# A nanobody against bacterial acylphosphatase

## The covered surface

Let's begin with the surface our binder covers. The target is a bacterial acylphosphatase, and the site takes in the face of a helix, the loop after it and a neighboring strand. The binder is a nanobody of 118 residues. Every structure and outcome here comes from computation, not from measurement.

Here is the target: MIMASICTMAWVYGSVQGVGFRYSTQREALQLGVTGYARNLDDGGVEVLVCGEAEQVEKLIAWLKAGGPRSARVDRVLTEPHQPTRSWDKFAILY

And here is the starting nanobody: QVQLQESGGGLVQPGGSLRLSCAASGFTSDNYIDSWVRQAPGEGREWVSSINWDGSRKFYADSVKGRFTIARDNVKNTLYLLMDSLKSDDTAVYYCARSDELTAELSWGQGTQVTVSS

Predicted complex (target, then binder):
């Protein structure tokens, strides 16, 4: 059986920069076995790429849409299917 | 613009069962995802379960899979969490949340306390 790998891009807004959001997201991603990255954006949001098995990707996205980590205030989460231009074998913090 | 109100929390013995409710009022779009999230004293927030607007997609944290069931009643605009085989580790304040898929807005209830004690 071949397990499909998908990616989803999320854009998270609220009080999400400078509060450990990217690190907490990386930790959750490691527990779920998904890859990608978390990156602060100039508009105050955080861009989160989530790649992996569909069920695990959906779990991380659900976690974000349920407010993510306690240290952040998440007000909005936008998501789209994504086709990355590179492979991601870890979950990185990008600057 | 949606308002969420949890109920059904209480004190229960280990191995017991409880049903939480979350009544929604106000307006959201036709497409949303509802979630249960819990927080125990001195711990971070833990995602428990999510369900989409028509109930066709349900997701559970590994810690509750097989013991908890998320459900919804769209006629009553009410979200449920059916909790079986409760353990002391399930003691927490349980919150419901709704993410509106059109506006991307996240709304929260005020929480209901569940205490599992011997």
């Amino acid at each position: 059986m071949i397990m499909a790998s998908i990616c989803t891009m999320a854009w998270v807004y609220g009080s999400v920069q400078g509060v450990g959001f990217r690190y907490s997201t990386q930790r959750e991603a490691l527990q779920l076995g998904v890859t990608g990255y978390a990156r602060n954006l100039d508009d105050g949001g955080v861009e989160v790429l989530v790649c992996g098995e569909a069920e695990q990707v959906e779990k991380l996205i659900a976690w974000l849409k349920a407010g993510g980590p306690r240290s952040a205030r998440v007000d909005r989460v936008l998501t789209e299917p994504h086709q990355p231009t590179r492979s991601w074998d870890k979950f990185a913090i990008l600057y | 613009q949606v308002q969420l109100q949890e109920s059904g929390g209480g004190l229960v013995q280990p191995g017991g069962s409880l049903r939480l409710s979350c009544a929604a009022s106000g307006f959201t779009s036709d497409n949303y995802i509802d979630s249960w999230v819990r927080q125990a004293p001195g711990e971070g927030r833990e995602w428990v379960s999510s369900i989409n607007w028509d109930g066709s997609r349900k997701f559970y944290a590994d810690s509750v899979k097989g013991r908890f069931t998320i459900a919804r009643d769209n006629v009553k605009n009410t979200l449920y969490l059916l909790m079986d085989s409760l353990k002391s580790d399930d003691t927490a304040v349980y919150y419901c949340a709704r993410s509106d898929e059109l506006t991307a807005e996240l709304s929260w209830g005020q929480g209901t306390q569940v205490t599992v004690s011997s």

Numbering runs sequentially along each chain, without an antibody scheme. The nanobody's CDR1 and CDR2 loops and its framework meet the target helix, from Glu55 to Ala66, while CDR3 also follows the target strand, from Val74 to Leu78. At each step we make one change to the current lead, the best design so far, and compare the two.

## Facing the helix

Step 1 is S99F, in CDR3, and it ranks far lower than the start. The binder's Ser99 rests against target Lys65. With phenylalanine there, the nanobody cannot be placed reliably, so we can only infer that the ring is too bulky.

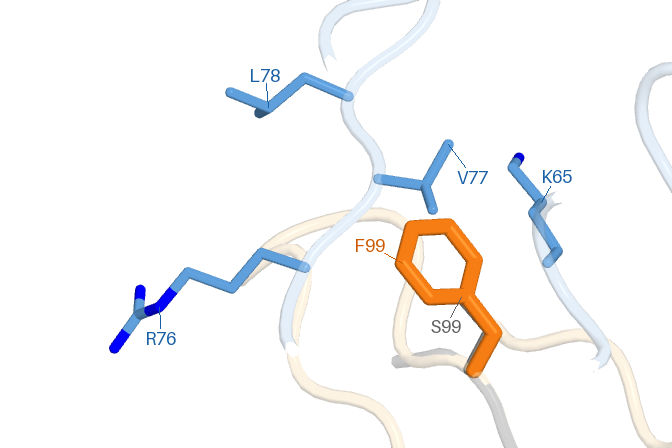
S99F overlaid on the earlier pose near target Lys65, Arg76, Val77 and Leu78, with the old side chain gray, the new one orange and target residues blue. In every panel, a dashed line is a polar contact in that particular model; the discussion ignores those that don't recur across predictions.

Step 2, S35F in CDR1, is far inferior by the score. The serine lies against target Ala66, and the variant has no dependable binding geometry. Two small side chains let backbones approach closely, which a ring would probably prevent.

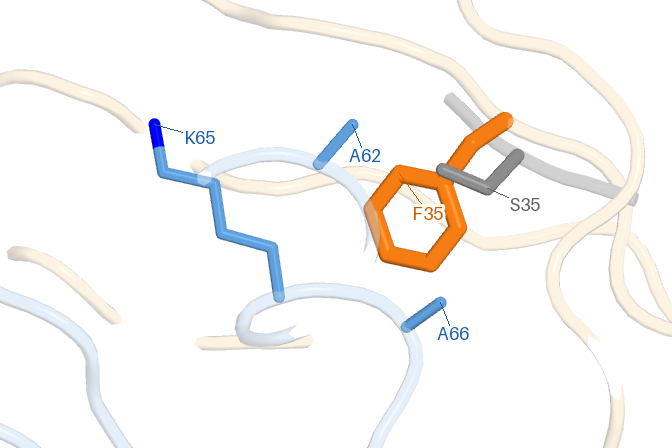
S35F beside target Ala62, Lys65 and Ala66.

Step 3 tries S35L, which also ranks far lower. Again the complex is uncertain. Leucine is smaller than phenylalanine, yet even that seems too much opposite target Ala66.

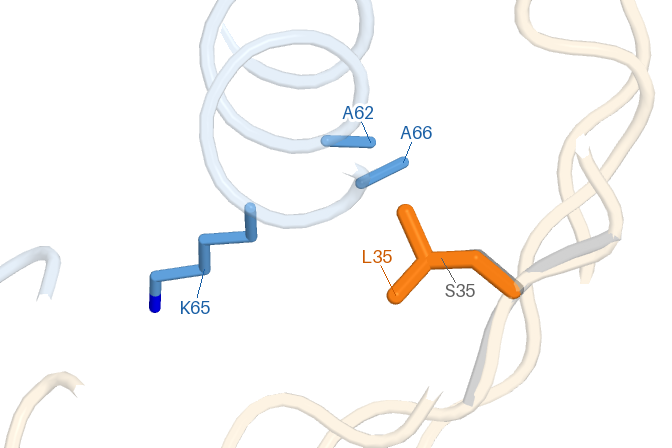
S35L overlaid on the earlier pose, with target Ala62, Lys65 and Ala66.

In step 4, S50L in CDR2 is computed to be strongly unfavorable. The serine only grazes target Ala62, but leucine yields no trustworthy arrangement. A light contact, it appears, need not mean spare room. The start remains the current lead.

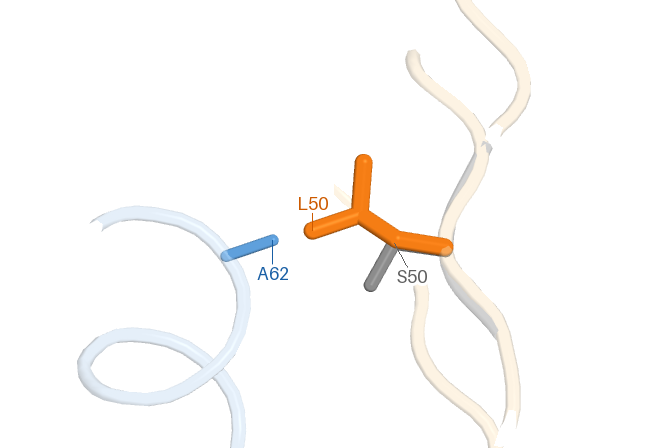
S50L overlaid on the earlier pose, with target Ala62.

## CDR3 and the target strand

Step 5, A104G, ranks higher and becomes the current lead. Alanine touches target Leu78 and makes a backbone-to-backbone hydrogen bond with target Val77. Glycine gives up the first contact and keeps the second. Perhaps its wider range of backbone angles lets the loop settle more comfortably along the strand.

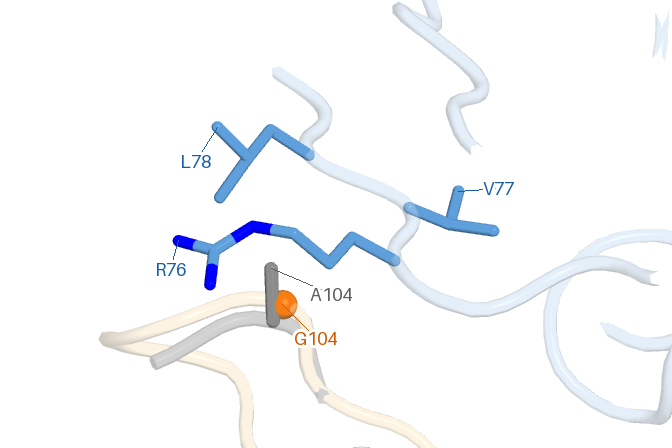
A104G beside target Arg76, Val77 and Leu78.

With step 6, L106F, the design is far inferior by the score. In the current lead, Leu106 nestles among target Lys65, Val74, Asp75 and Arg76, and its backbone bonds to that of Asp75. Phenylalanine leaves the docking unresolved, suggesting that a broad, flat ring fits poorly between helix and strand.

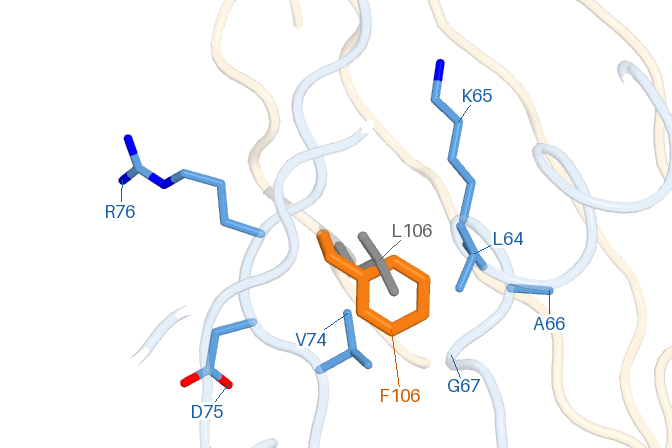
L106F among target Lys65, Val74, Asp75 and Arg76.

Step 7, G104V, ranks far lower. No reliable model shows whether the hydrogen bond to target Val77 survives. But we now have glycine ahead of alanine and valine well behind, consistent with a need for minimal bulk or a flexible backbone.

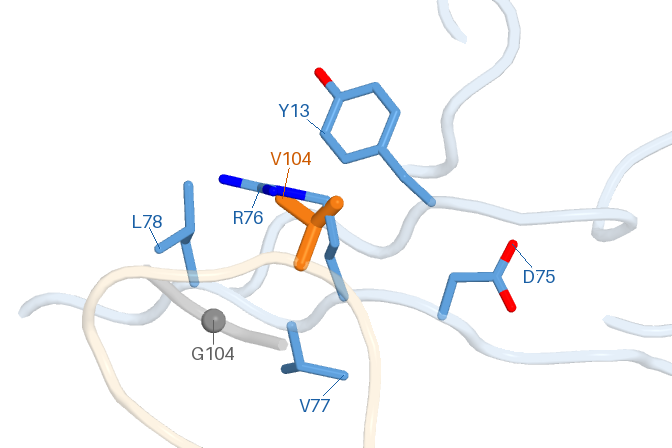
G104V overlaid on the earlier pose, near target Arg76, Val77 and Leu78.

Step 8 brings S99D, computed to be strongly unfavorable. You might expect an acid to pair with target Lys65, the serine's neighbor, yet no convincing complex emerges. The binder's Glu101 already forms a salt bridge with that lysine, so a second negative charge may be poorly accommodated.

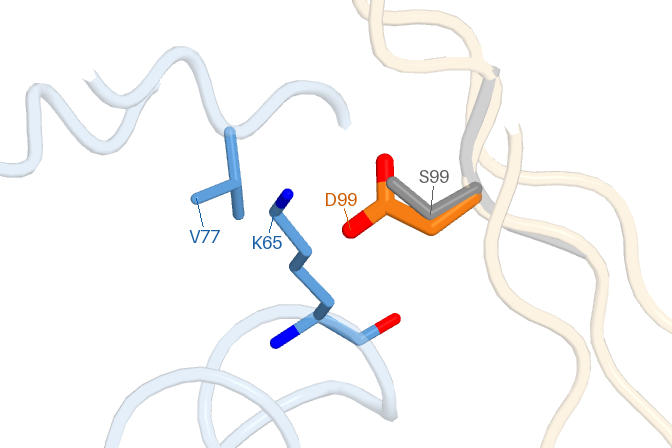
S99D overlaid on the earlier pose, with target Lys65 and Val77.

At step 9, E105S ranks about level, and we keep the glutamate. Both side chains merely brush target Asp75 and Arg76, so the glutamate's charge seems to contribute little.

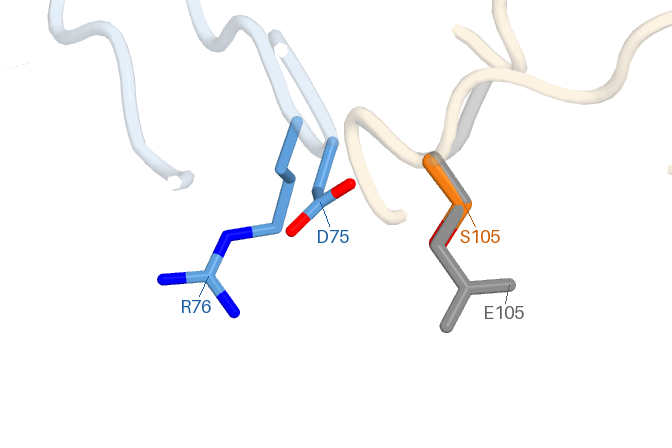
E105S beside target Asp75 and Arg76.

Step 10 is L106Y, and it ranks far lower. Leucine's seat by target Lys65 and Val74 gives way to an uncertain placement. Tyrosine fares like phenylalanine, which again points to the ring as the likely trouble.

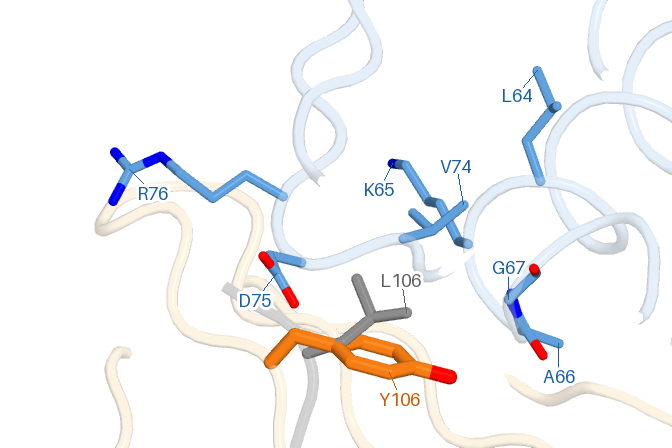
L106Y overlaid on the earlier pose, among target Lys65, Val74, Asp75 and Arg76.

## CDR2 and the space between helix and strand

Step 11, R57K in CDR2, is superior by the score, and we carry it forward. Arginine forms a salt bridge with target Glu58. Lysine preserves that bridge and also lies against the glutamate, so the gain may come from a closer fit with the same charge.

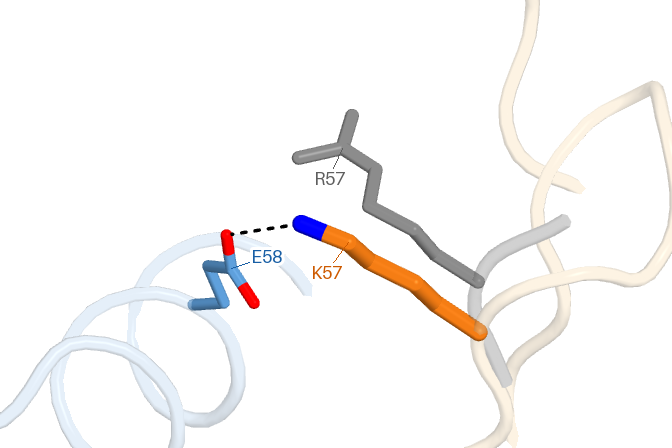
R57K opposite target Glu58.

In step 12, L106N is computed to be strongly unfavorable. Asparagine retains the contact and backbone bond with target Asp75, and adds hydrogen bonds to the backbones of target Lys65 and Val74. What it loses is leucine's packing against those two residues. Polar groups must shed water to enter an interface, and the new bonds probably cannot make up for the lost hydrophobic fit.

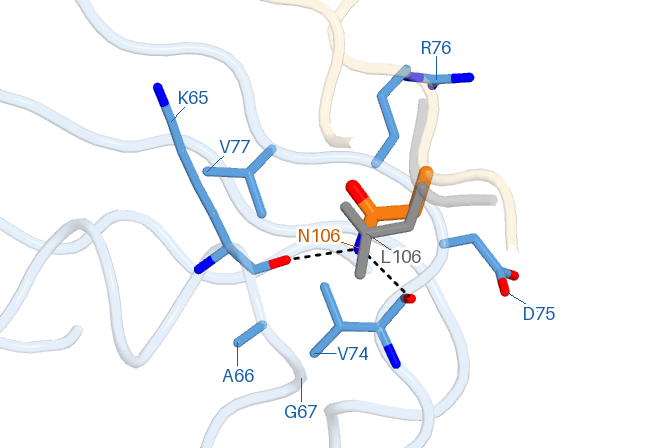
L106N among target Lys65, Val74 and Asp75.

Step 13, F59E in CDR2, is far inferior by the score. The binder's phenylalanine spreads across target Glu58, Lys59 and Ala62, whereas the variant cannot be positioned with any certainty. Removing that broad surface and bringing an acid near target Glu58 could both be costly.

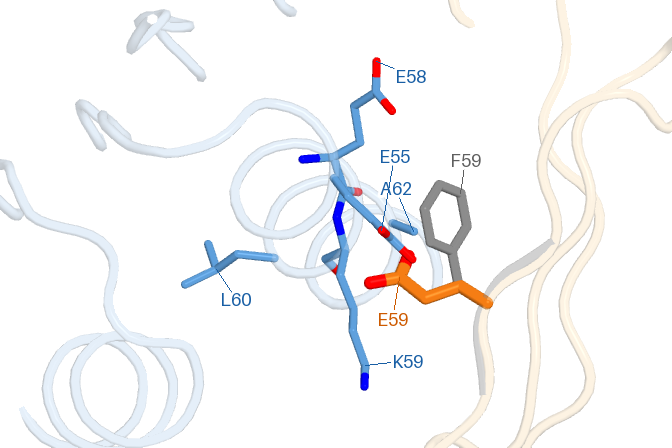
F59E overlaid on the earlier pose, with target Glu55, Glu58, Lys59 and Ala62.

Step 14, F59W, comes out roughly even, so phenylalanine stays. Tryptophan still covers target Glu58 and Lys59, and trades the contact with target Ala62 for a hydrogen bond to Glu58. Either aromatic ring appears to serve.

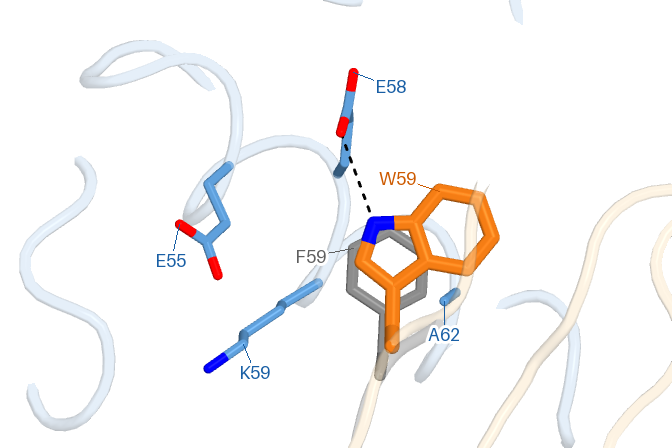
F59W beside target Glu55, Glu58, Lys59 and Ala62.

## Around target Lys65 and its flanks

Step 15 is S99N, which ranks higher and gives us a new current lead. Asparagine touches target Lys65 as serine does, while the binder's Leu106 loses its contact with that lysine. These contacts don't explain the gain. Still, asparagine and aspartate are nearly the same size, which suggests that charge is the difficulty with S99D.

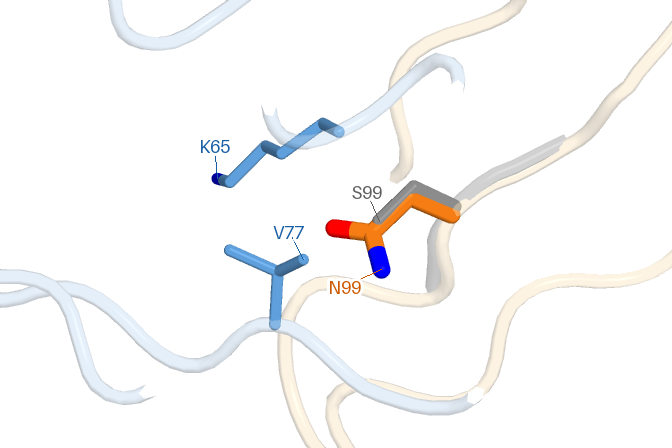
S99N beside target Lys65 and Val77.

At step 16, D34S in CDR1 leaves the ranking essentially unchanged and is not kept. Neither residue makes a lasting contact with the target, which fits the indifference.

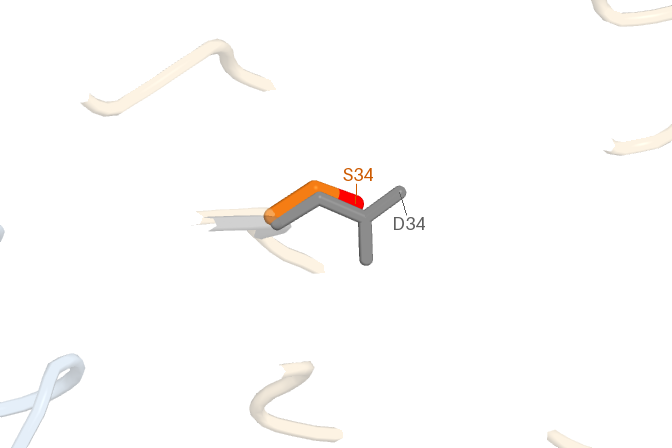
D34S, with no target residue close enough to be drawn.

Step 17, K57Y, ranks far lower. Tyrosine loses the salt bridge to target Glu58 and finds no steady partner. Elsewhere, the binder's Ile33 parts from target Ala62, and the backbone hydrogen bond linking binder Tyr60 to target Lys59 disappears. The positive charge may help hold this whole side against the helix.

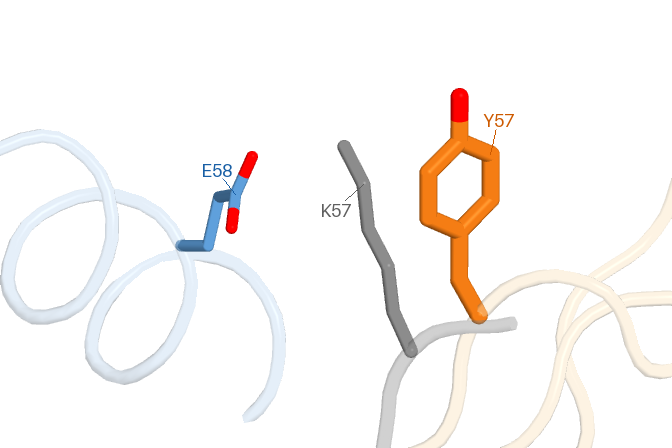
K57Y opposite target Glu58.

In step 18, E105W in CDR3 is computed to be favorable and joins the current lead. Where glutamate only skims target Asp75 and Arg76, tryptophan lies against both. The binder also regains a backbone hydrogen bond between its Thr103 and target Arg76, and the contact between its Leu106 and target Lys65. The large ring plausibly covers surface that glutamate and serine cannot, steadying the loop.

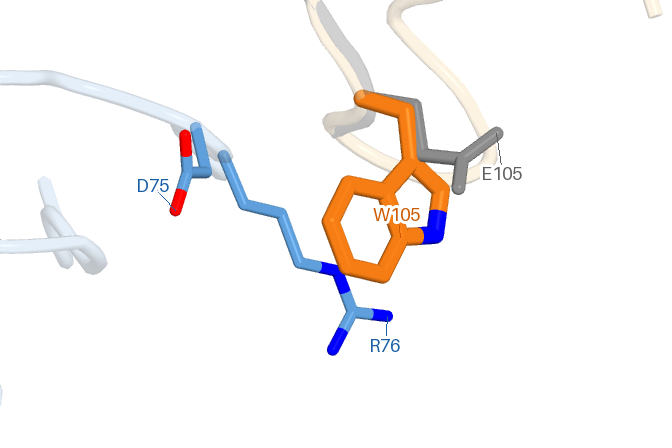
E105W beside target Asp75 and Arg76.

Step 19, I33F in CDR1, is far inferior by the score. Both residues touch target Ala62 and Lys65, so we look farther away. The binder's Phe59 loses contact with target Lys59 and Ala62, and its Tyr60 loses the backbone hydrogen bond to that lysine. The larger side chain may keep its own contacts while prying its neighbors off the helix.

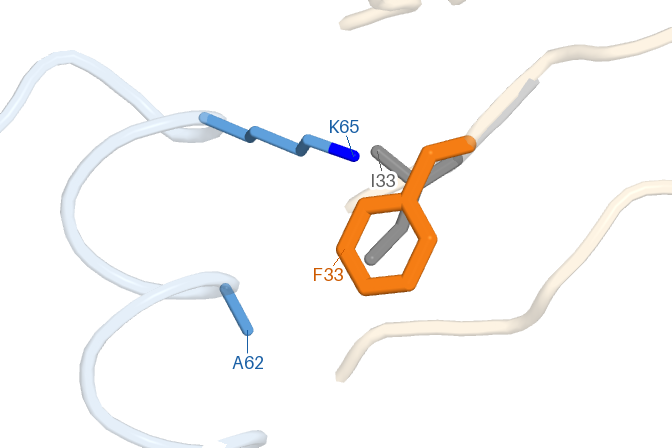
I33F beside target Ala62 and Lys65.

## The whole interface

The best design overall is the one from step 18. It carries R57K+S99N+A104G+E105W, ranks far higher than the start and has a confidently predicted interface.

Its sequence is: QVQLQESGGGLVQPGGSLRLSCAASGFTSDNYIDSWVRQAPGEGREWVSSINWDGSKKFYADSVKGRFTIARDNVKNTLYLLMDSLKSDDTAVYYCARNDELTGWLSWGQGTQVTVSS

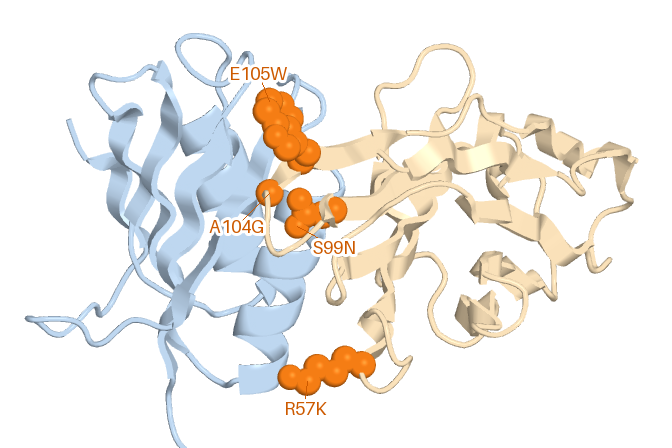
The whole final complex, with the target pale blue, the binder pale orange and the side chains that differ from the start as orange spheres.

So what does this target want from a binder? Along its strand, the predictions favor a CDR3 that bonds backbone to backbone with target Asp75 and Val77. That goes with glycine at binder position 104, a broad tryptophan at 105 and an aliphatic leucine at 106.

Along the helix, they favor a positive residue at binder position 57, lysine ahead of arginine, facing target Glu58. They also favor an aromatic ring at 59, isoleucine at 33, small serines at 35 and 50, and a modest, neutral asparagine at 99. The binder's Trp47 and Trp108 lie against this helix too, and its Asp62 and Glu101 pair with target Lys59 and Lys65, though no step tests those positions.

What the predictions disfavor in the binder is extra bulk at 33, 35, 50 or 104, a ring at 57, 99 or 106, an acid at 59 or 99, and a polar replacement for Leu106, even one that adds hydrogen bonds.